# Mutations in a minibinder against a Triparma ankyrin repeat protein

The binder covered an extended surface of helices and loops on an ankyrin repeat protein from Triparma, where aromatic, leucine and methionine side chains lay among charged and polar groups. The 64-residue minibinder reached this surface with all three of its helices.

Target sequence, possibly one domain of the protein: MYSYITSISPYKHLKGNKRQGKTPLHYAARYGRLEMCEFLKEQFGKVKSNDGTTAVMMACFGGSVECAECLWYDGCLDETNDYGCSLLHFAGLSKDVSIVRWLDSRPNVDWCKRQKGGHSSIDKAAIQGWREGIEVMWKGEEIDLTKTWKGGEEGRKWLVEKGLIVDDKDKDDKR

Starting binder: MEEEEEEEEEEEEEEEKEEVPIMLIKFAEKLFKKNKNKSLVEDARELAPLIIRSFDRELKRLLQ

Computed backbone of the complex, before any changes:
């Protein structure tokens, strides 16, 4: 059934759009649509967008453990897109603790590996102002989140207390 | 200059938001006619407005 459908599907010739190259599977993964992911993965499961983003990366961004599990393949953890972002960076942006905890329980997960812009997955959580994600990902490593934290003051104070942000009032005045 | 480039990027993202949801709905409807799987048609119809409302430009900025 599925192979016949994919052979005559209007999606057969769609490798991506004109600009971003995202397939229907990328969107099904982003929005946690497991049955759709199961159906589409035969045709689109390893198709990358124009910037090298995979559907399993989008599942992690969307926070869907079941879609990430459905789309998982050997080596996907180590793949990076054109920004150097792995699926762990996408999970760092997700603001969904369930996908972060699920990934954290897997072997060989490194939340500190940096993409091309110099950001770890923990930096991505800081960009999202997401303290809970940082609490799961951070294992005491030396990381400076001063330039990446975009959350509220309570979270910022916690980060200063843990040594993750440098709180120097002289830098704010006339530097 | 950069404002003009962002304007063109927004227009192309708008086209993507319209094309992919339409194709997904048509694909799910064709599949329903062949195997009576209404859950996929419902998923496609629910997903389409989410794709239309999504703004992949924000994700692109966050990835840099």
């Amino acid at each position: 059934m599925y192979s016949y459908i994919t052979s005559i599907s209007p999606y057969k010739h769609l490798k991506g759009n004109k600009r971003q190259g995202k397939t229907p599977l990328h969107y099904a993964a982003r929005y946690g649509r497991l049955e759709m992911c199961e159906f589409l993965k035969e045709q689109f499961g390893k198709v990358k967008s124009n910037d090298g983003t995979t559907a399993v990366m989008m599942a992690c961004f969307g926070g869907s453990v079941e879609c990430a599990e459905c789309l998982w393949y050997d080596g996907c953890l180590d793949e990076t897109n054109d920004y150097g972002c792995s699926l762990l960076h996408f999970a760092g942006l997700s603001k969904d603790v369930s996908i972060v905890r699920w990934l954290d329980s897997r072997p060989n997960v490194d939340w500190c590996k940096r993409q091309k812009g110099g950001h770890s997955s923990i930096d991505k959580a800081a960009i999202q102002g997401w303290r809970e994600g940082i609490e799961v990902m951070w294992k005491g490593e030396e990381i400076d989140l001063t330039k990446t934290w975009k959350g509220g003051e309570e979270g910022r104070k916690w980060l200063v207390e843990k040594g993750l942000i440098v709180d120097d009032k002289d830098k704010d005045d006339k530097r | 200059m950069e404002e003009e480039e962002e304007e063109e990027e927004e227009e192309e993202e708008e086209e993507e938001k319209e094309e992919v949801p339409i194709m997904l709905i048509k694909f799910a409807e064709k599949l329903f006619k062949k195997n009576k799987n209404k859950s996929l048609v419902e998923d496609a119809r629910e997903l389409a407005p989410l794709i239309i409302r999504s703004f992949d430009r924000e994700l692109k900025r966050l990835l840099q």

All structures and changes in binding described here were computed, not measured. Each variant was made from the running best, initially the starting binder, and compared with it. Target residues are labelled as such; all others belong to the binder.

## Lys60Pro

What Lys60Pro did to predicted binding was leave it about the same. In helix 3, lysine and proline alike only grazed target Tyr83. The binder shifted, gaining a hydrogen bond from Ser54 to target Tyr31 but losing some packing elsewhere. Lys60 was kept.

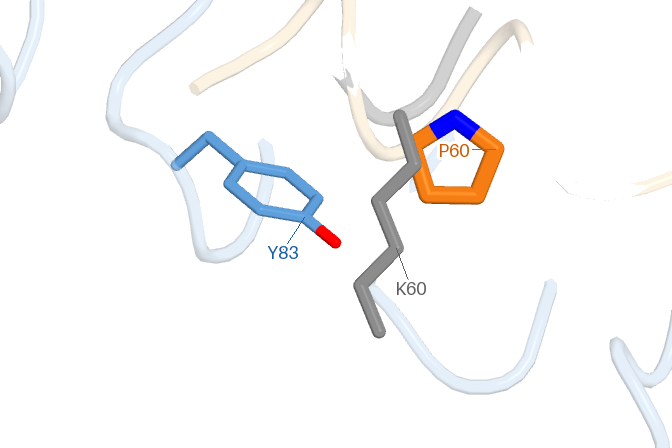
Lys60Pro beside target Tyr83, with the old side chain in gray, the new in orange and the target in blue. The close-ups each come from a single predicted structure, whose polar contacts are dashed; the text counts only contacts that most of the models share.

## Ile25Val

Ile25Val, in helix 1 of the binder, left computed binding essentially as it was. Neither side chain made lasting contact with the target, so removing one carbon probably mattered little to the interface. Ile25 stayed.

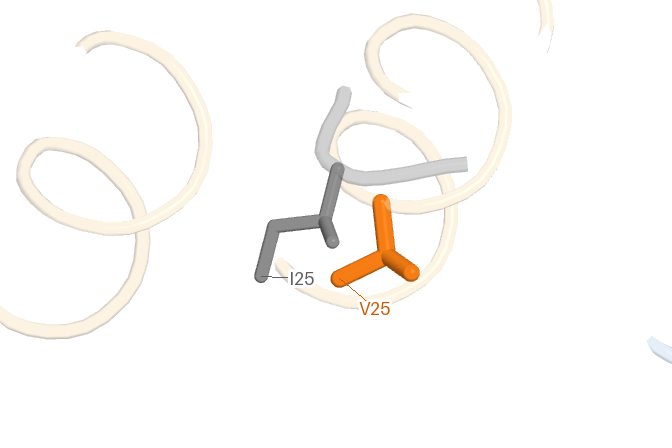
Ile25Val, with no target residue near enough to draw.

## Glu46Met

The Glu46Met variant was predicted to bind about as well as the running best. In helix 2, methionine gave up the salt bridge to target Arg33 but still lay against that residue, suggesting that the charge pair was dispensable. The mutation was not retained.

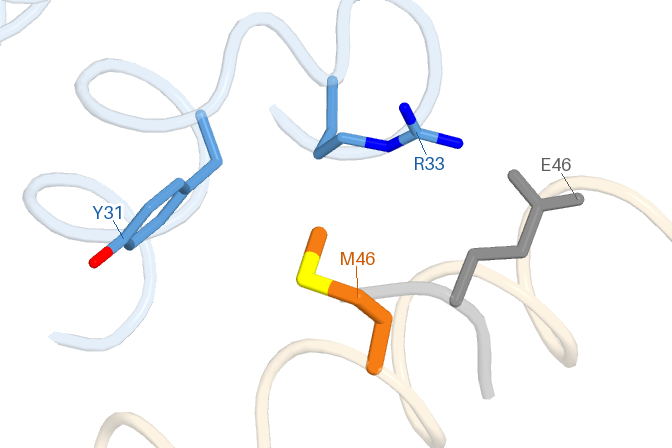
Glu46Met with target Tyr31 and Arg33.

## Leu62Asp

On balance, the Leu62Asp mutant looked neutral in the prediction. Aspartate in helix 3 preserved the contact with target Leu93 and the backbone hydrogen bond to target Lys124, while a hydrogen bond replaced packing against target Gln128. The binder shifted, and this partly polar site seemed to accept either chemistry. Leu62 stayed.

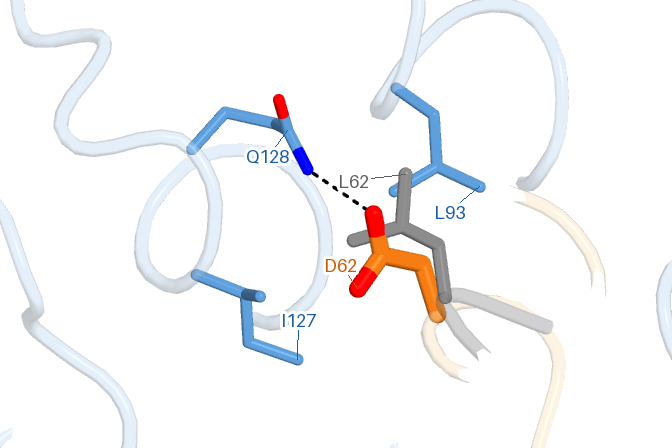
Leu62Asp with target Leu93, Ile127 and Gln128.

## Met23Gln/Phe32Glu/Lys34Arg/Asp56Glu

For the Met23Gln/Phe32Glu/Lys34Arg/Asp56Glu variant, predicted binding was stronger than that of the running best. In helix 1, Met23 had rested against target Leu14, whereas the amide of Gln23 hydrogen-bonded to the backbone of target Lys15. Position 32 engaged the target in neither form, and Arg34 lost the lysine's contacts with target Tyr4. In helix 3, Glu56 kept the salt bridge to target Lys22 but lacked the hydrogen bond to target Tyr27 in this model. No single mutation could be credited, and all four were carried forward.

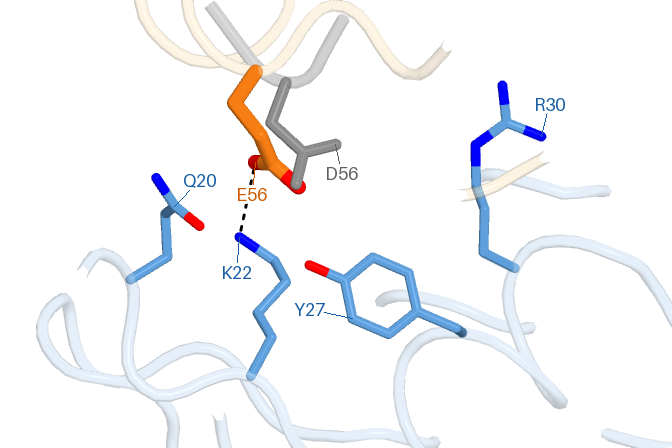
Asp56Glu with target Gln20, Lys22, Tyr27 and Arg30.

## Glu16Asp

The binder was changed by Glu16Asp, with no net effect on modelled binding. Glutamate in helix 1 had only brushed target His13 and Lys15; aspartate formed a salt bridge with the latter as the binder shifted. Such pairs often yield little when water competes for both charges. Glu16 was kept.

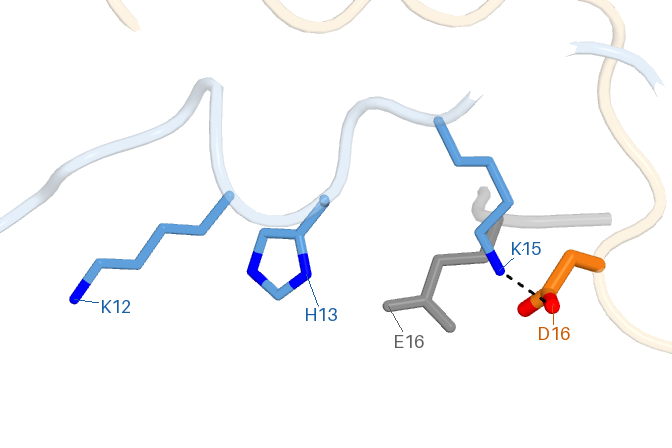
Glu16Asp with target Lys12, His13 and Lys15.

## Ser39Gly

The predicted effect of Ser39Gly was to weaken binding. Glycine removed the serine's hydrogen bond to target Glu35, and Gln23 and Asp43 lost their bonds to the target backbone. Its flexibility may also have loosened the start of helix 2. Ser39 stayed.

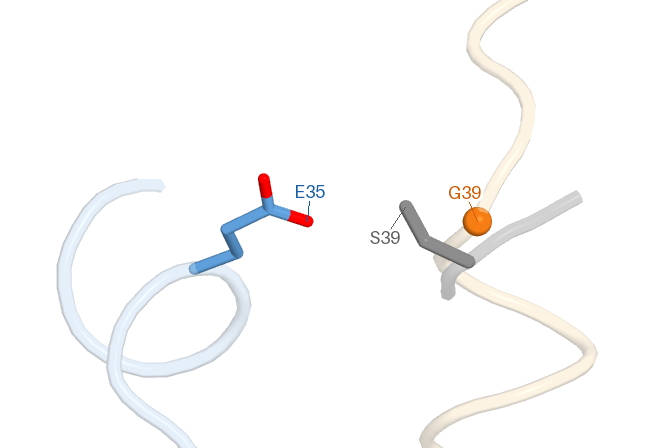
Ser39Gly with target Glu35.

## Asp43Ala

Asp43Ala, in helix 2 of the binder, greatly strengthened predicted binding. Aspartate had formed a salt bridge with target Arg33 and a hydrogen bond to the backbone of target Met36, but it also lay against that nonpolar methionine and near the like charge of target Glu35. Alanine kept only the packing on target Met36, which Ala44 and Leu47 now joined. Removing a charge from this hydrophobic patch plausibly outweighed the lost polar bonds. This variant became the running best.

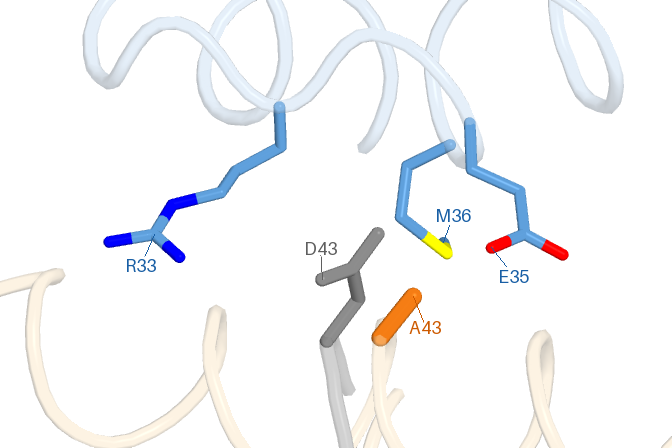
Asp43Ala with target Arg33, Glu35 and Met36.

## Glu8Leu/Phe27Asp/Ile51Thr/Leu62Ala

The Glu8Leu/Phe27Asp/Ile51Thr/Leu62Ala variant was expected to bind far less avidly than the running best. It could not be placed reliably on the target, so its contacts were unknown. Glu8 had made no stable contact, but Phe27 had covered target Leu14 and Phe39, Ile51 target Tyr27, and Leu62 target Phe61, Leu93 and Gln128. Stripping hydrophobic bulk from these sites together was the likely cause. The set was discarded.

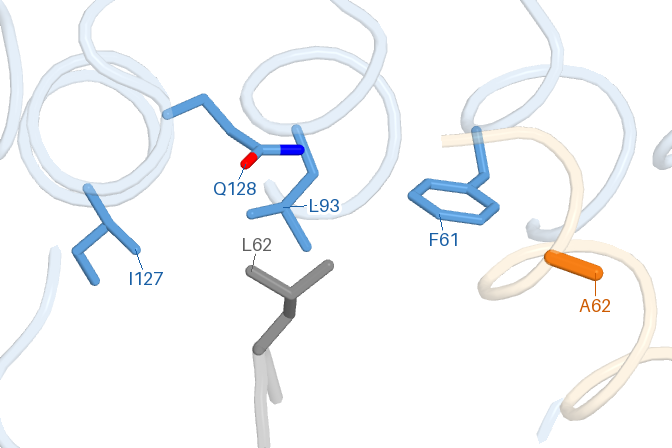
Leu62Ala, superimposed on the earlier design's pose, with target Phe61, Leu93, Ile127 and Gln128.

## Leu50Glu

The Leu50Glu mutant looked like a large step backward in predicted binding. At the end of helix 2, leucine had packed against target Tyr31 and made a backbone hydrogen bond to it. Glutamate held neither contact, and the binder shifted, separating Lys30 from target His13. A carboxylate appeared to be a poor partner for this aromatic ring, and Leu50 was kept.

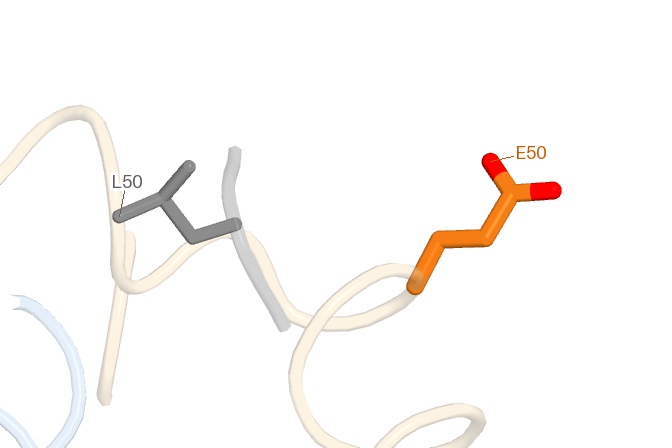
Leu50Glu, with the old binder superimposed on the new pose and no target residue near enough to draw.

## Glu29Asp

When Glu29Asp was assessed, computed binding was on par with that of the running best. Neither acid at this helix 1 position engaged the target steadily, consistent with the neutral result. Glu29 stayed.

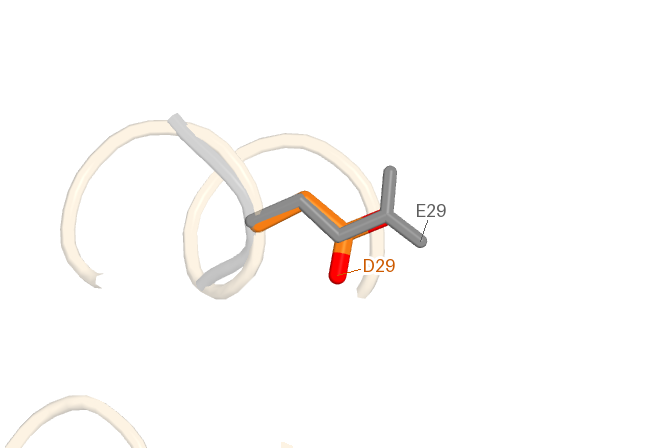
Glu29Asp, with no target residue close enough to show.

## Phe27Met/Pro49Lys/Phe55Lys/Glu56Asp

The binder was changed by Phe27Met/Pro49Lys/Phe55Lys/Glu56Asp, and no net effect on predicted binding followed. In a shifted pose, Met27 still reached target Phe39 and exchanged target Leu14 for target Tyr11. Position 49 remained out of contact. Lys55, in helix 3, lost the phenylalanine's packing against target Tyr27, Arg30, Met58 and Phe61, while the salt bridge at position 56 moved from target Lys22 to target Arg30. The contacts did not readily explain why so much lost packing was tolerated. None of the mutations was retained.

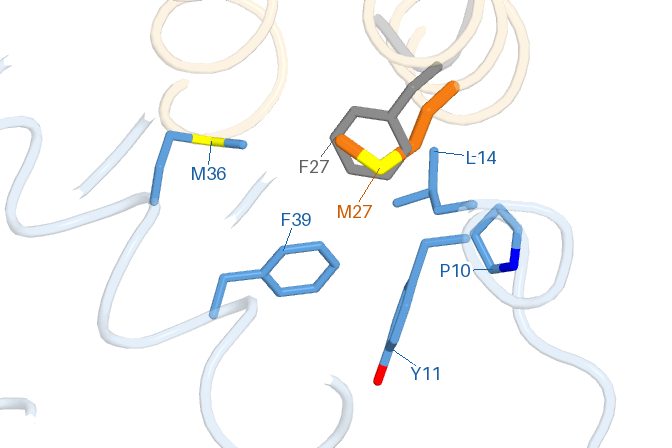
Phe27Met with target Pro10, Tyr11, Leu14, Met36 and Phe39.

## Phe27Ile

What Phe27Ile did to modelled binding was weaken it. The phenyl ring had lain against target Leu14 and Phe39, whereas isoleucine scarcely reached target Phe39 and Leu40. The binder moved, breaking hydrogen bonds from Gln23 to target Lys15 and from Lys30 to target His13. Since methionine had been tolerated in combination, this site probably required reach as well as hydrophobicity. Phe27 was kept.

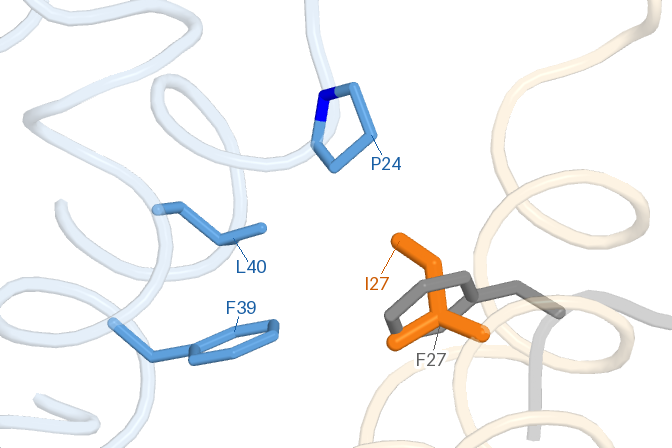
Phe27Ile, with the old binder superimposed on the new pose, beside target Pro24, Phe39 and Leu40.

## Gln23Met/Lys30Ile/Leu50Glu/Phe55Lys

Gln23Met/Lys30Ile/Leu50Glu/Phe55Lys, spanning all three binder helices, greatly weakened predicted binding. Met23 traded hydrogen bonds to the target backbone for packing on target His13, Leu14 and Lys15. Ile30 met target Pro10 in place of target His13, and Lys55 merely brushed target Arg30. Glu50 this time lay against target Tyr31 and formed a salt bridge with target Arg33. Having been damaging alone, Leu50Glu was a likely contributor, although its share was not isolated. The set was discarded.

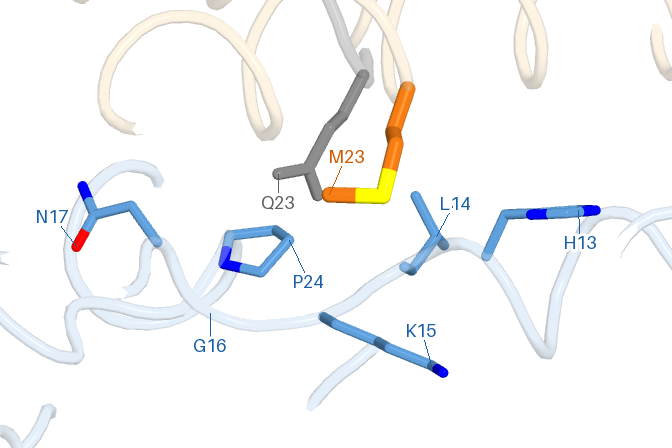
Gln23Met with target His13, Leu14, Lys15, Gly16, Asn17 and Pro24.

## Lys30Ile

The Lys30Ile variant was predicted to bind more avidly than the running best. Isoleucine in helix 1 gave up the lysine's hydrogen bond to target His13 but still packed there, and both it and Leu31 now touched target Pro10. A nonpolar side chain seemed to suit these rings better, a benefit evidently hidden in the preceding combination. This variant became the running best.

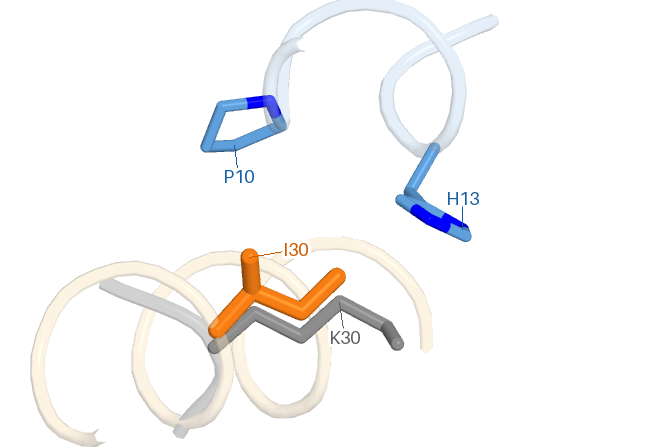
Lys30Ile with target Pro10 and His13.

## Glu13Gln/Ala43Asp/Ile51Met/Gln64Met

The Glu13Gln/Ala43Asp/Ile51Met/Gln64Met mutant looked like a major setback for computed binding. Position 13 stayed out of contact, Met51 kept the loop's packing on target Tyr27, and the terminal Met64 added packing on target Tyr83. Asp43 regained its salt bridge with target Arg33, while Ala44 lost touch with target Met36. Returning a charge to that patch was the most plausible cause, given the result for Asp43Ala, though the other mutations could have contributed. None was retained.

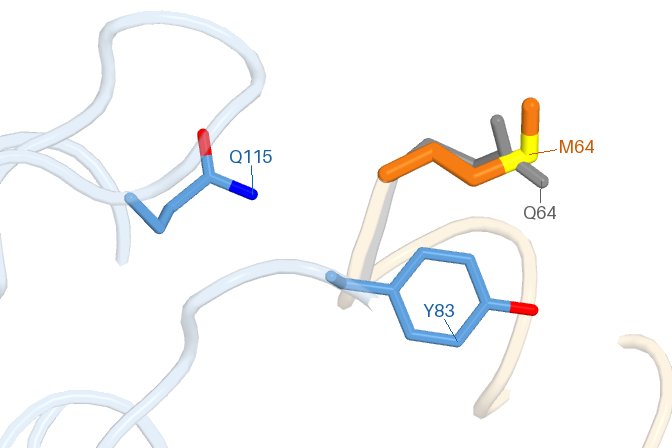
Gln64Met with target Tyr83 and Gln115.

## Leu40His

For the Leu40His variant, predicted binding was on par with that of the running best. Histidine in helix 2 preserved the leucine's packing against target Phe39 and added a hydrogen bond to target Tyr11, as did Asn37. The cost of drawing polar groups out of water may have offset these bonds. The binder kept Leu40.

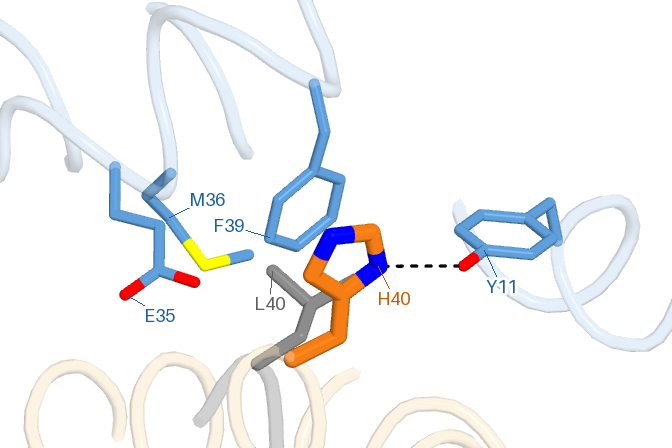
Leu40His with target Tyr11, Glu35, Met36 and Phe39.

## Met23Gln/Lys30Ile/Phe32Glu/Lys34Arg/Asp43Ala/Asp56Glu

The best design overall carried these six mutations. Its interface was modelled with confidence, and it was predicted to bind far more strongly than the starting binder.

Final binder: MEEEEEEEEEEEEEEEKEEVPIQLIKFAEILEKRNKNKSLVEAARELAPLIIRSFERELKRLLQ

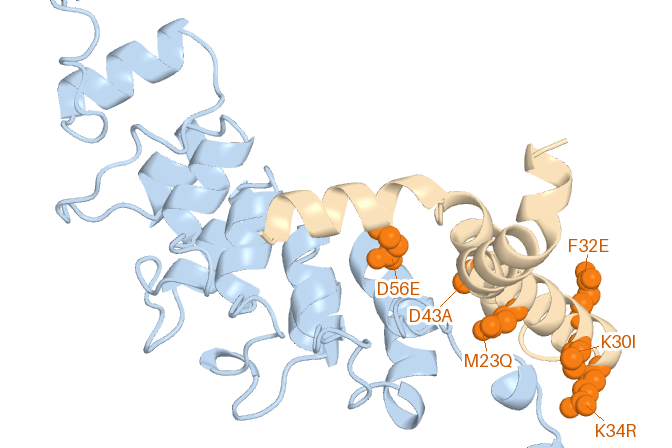
The final complex, with the target in pale blue, the binder in pale orange and side chains that differ from the start as orange spheres.

The predictions favored nonpolar side chains along helices 1 and 2: a long or aromatic one at position 27 for target Leu14 and Phe39, isoleucine at 30 for target Pro10 and His13, alanine at 43 for target Met36, and leucine at 50 for target Tyr31. Serine was preferred to glycine at 39. Leu47, Ile51, Phe55, Leu59 and Leu63 extended the hydrophobic face, Gln23 hydrogen-bonded to the target backbone, and Glu56 paired with target Lys22, although none of these was tested alone.

The predictions disfavored acids at 43 and 50, a shorter branched side chain at 27, and the combined loss of hydrophobic bulk at 27, 51 and 62. New salt bridges or hydrogen bonds at 16, 40 and 62 brought no clear gain, so the computed preference was above all for uncharged, well-fitted side chains over the target's nonpolar patches.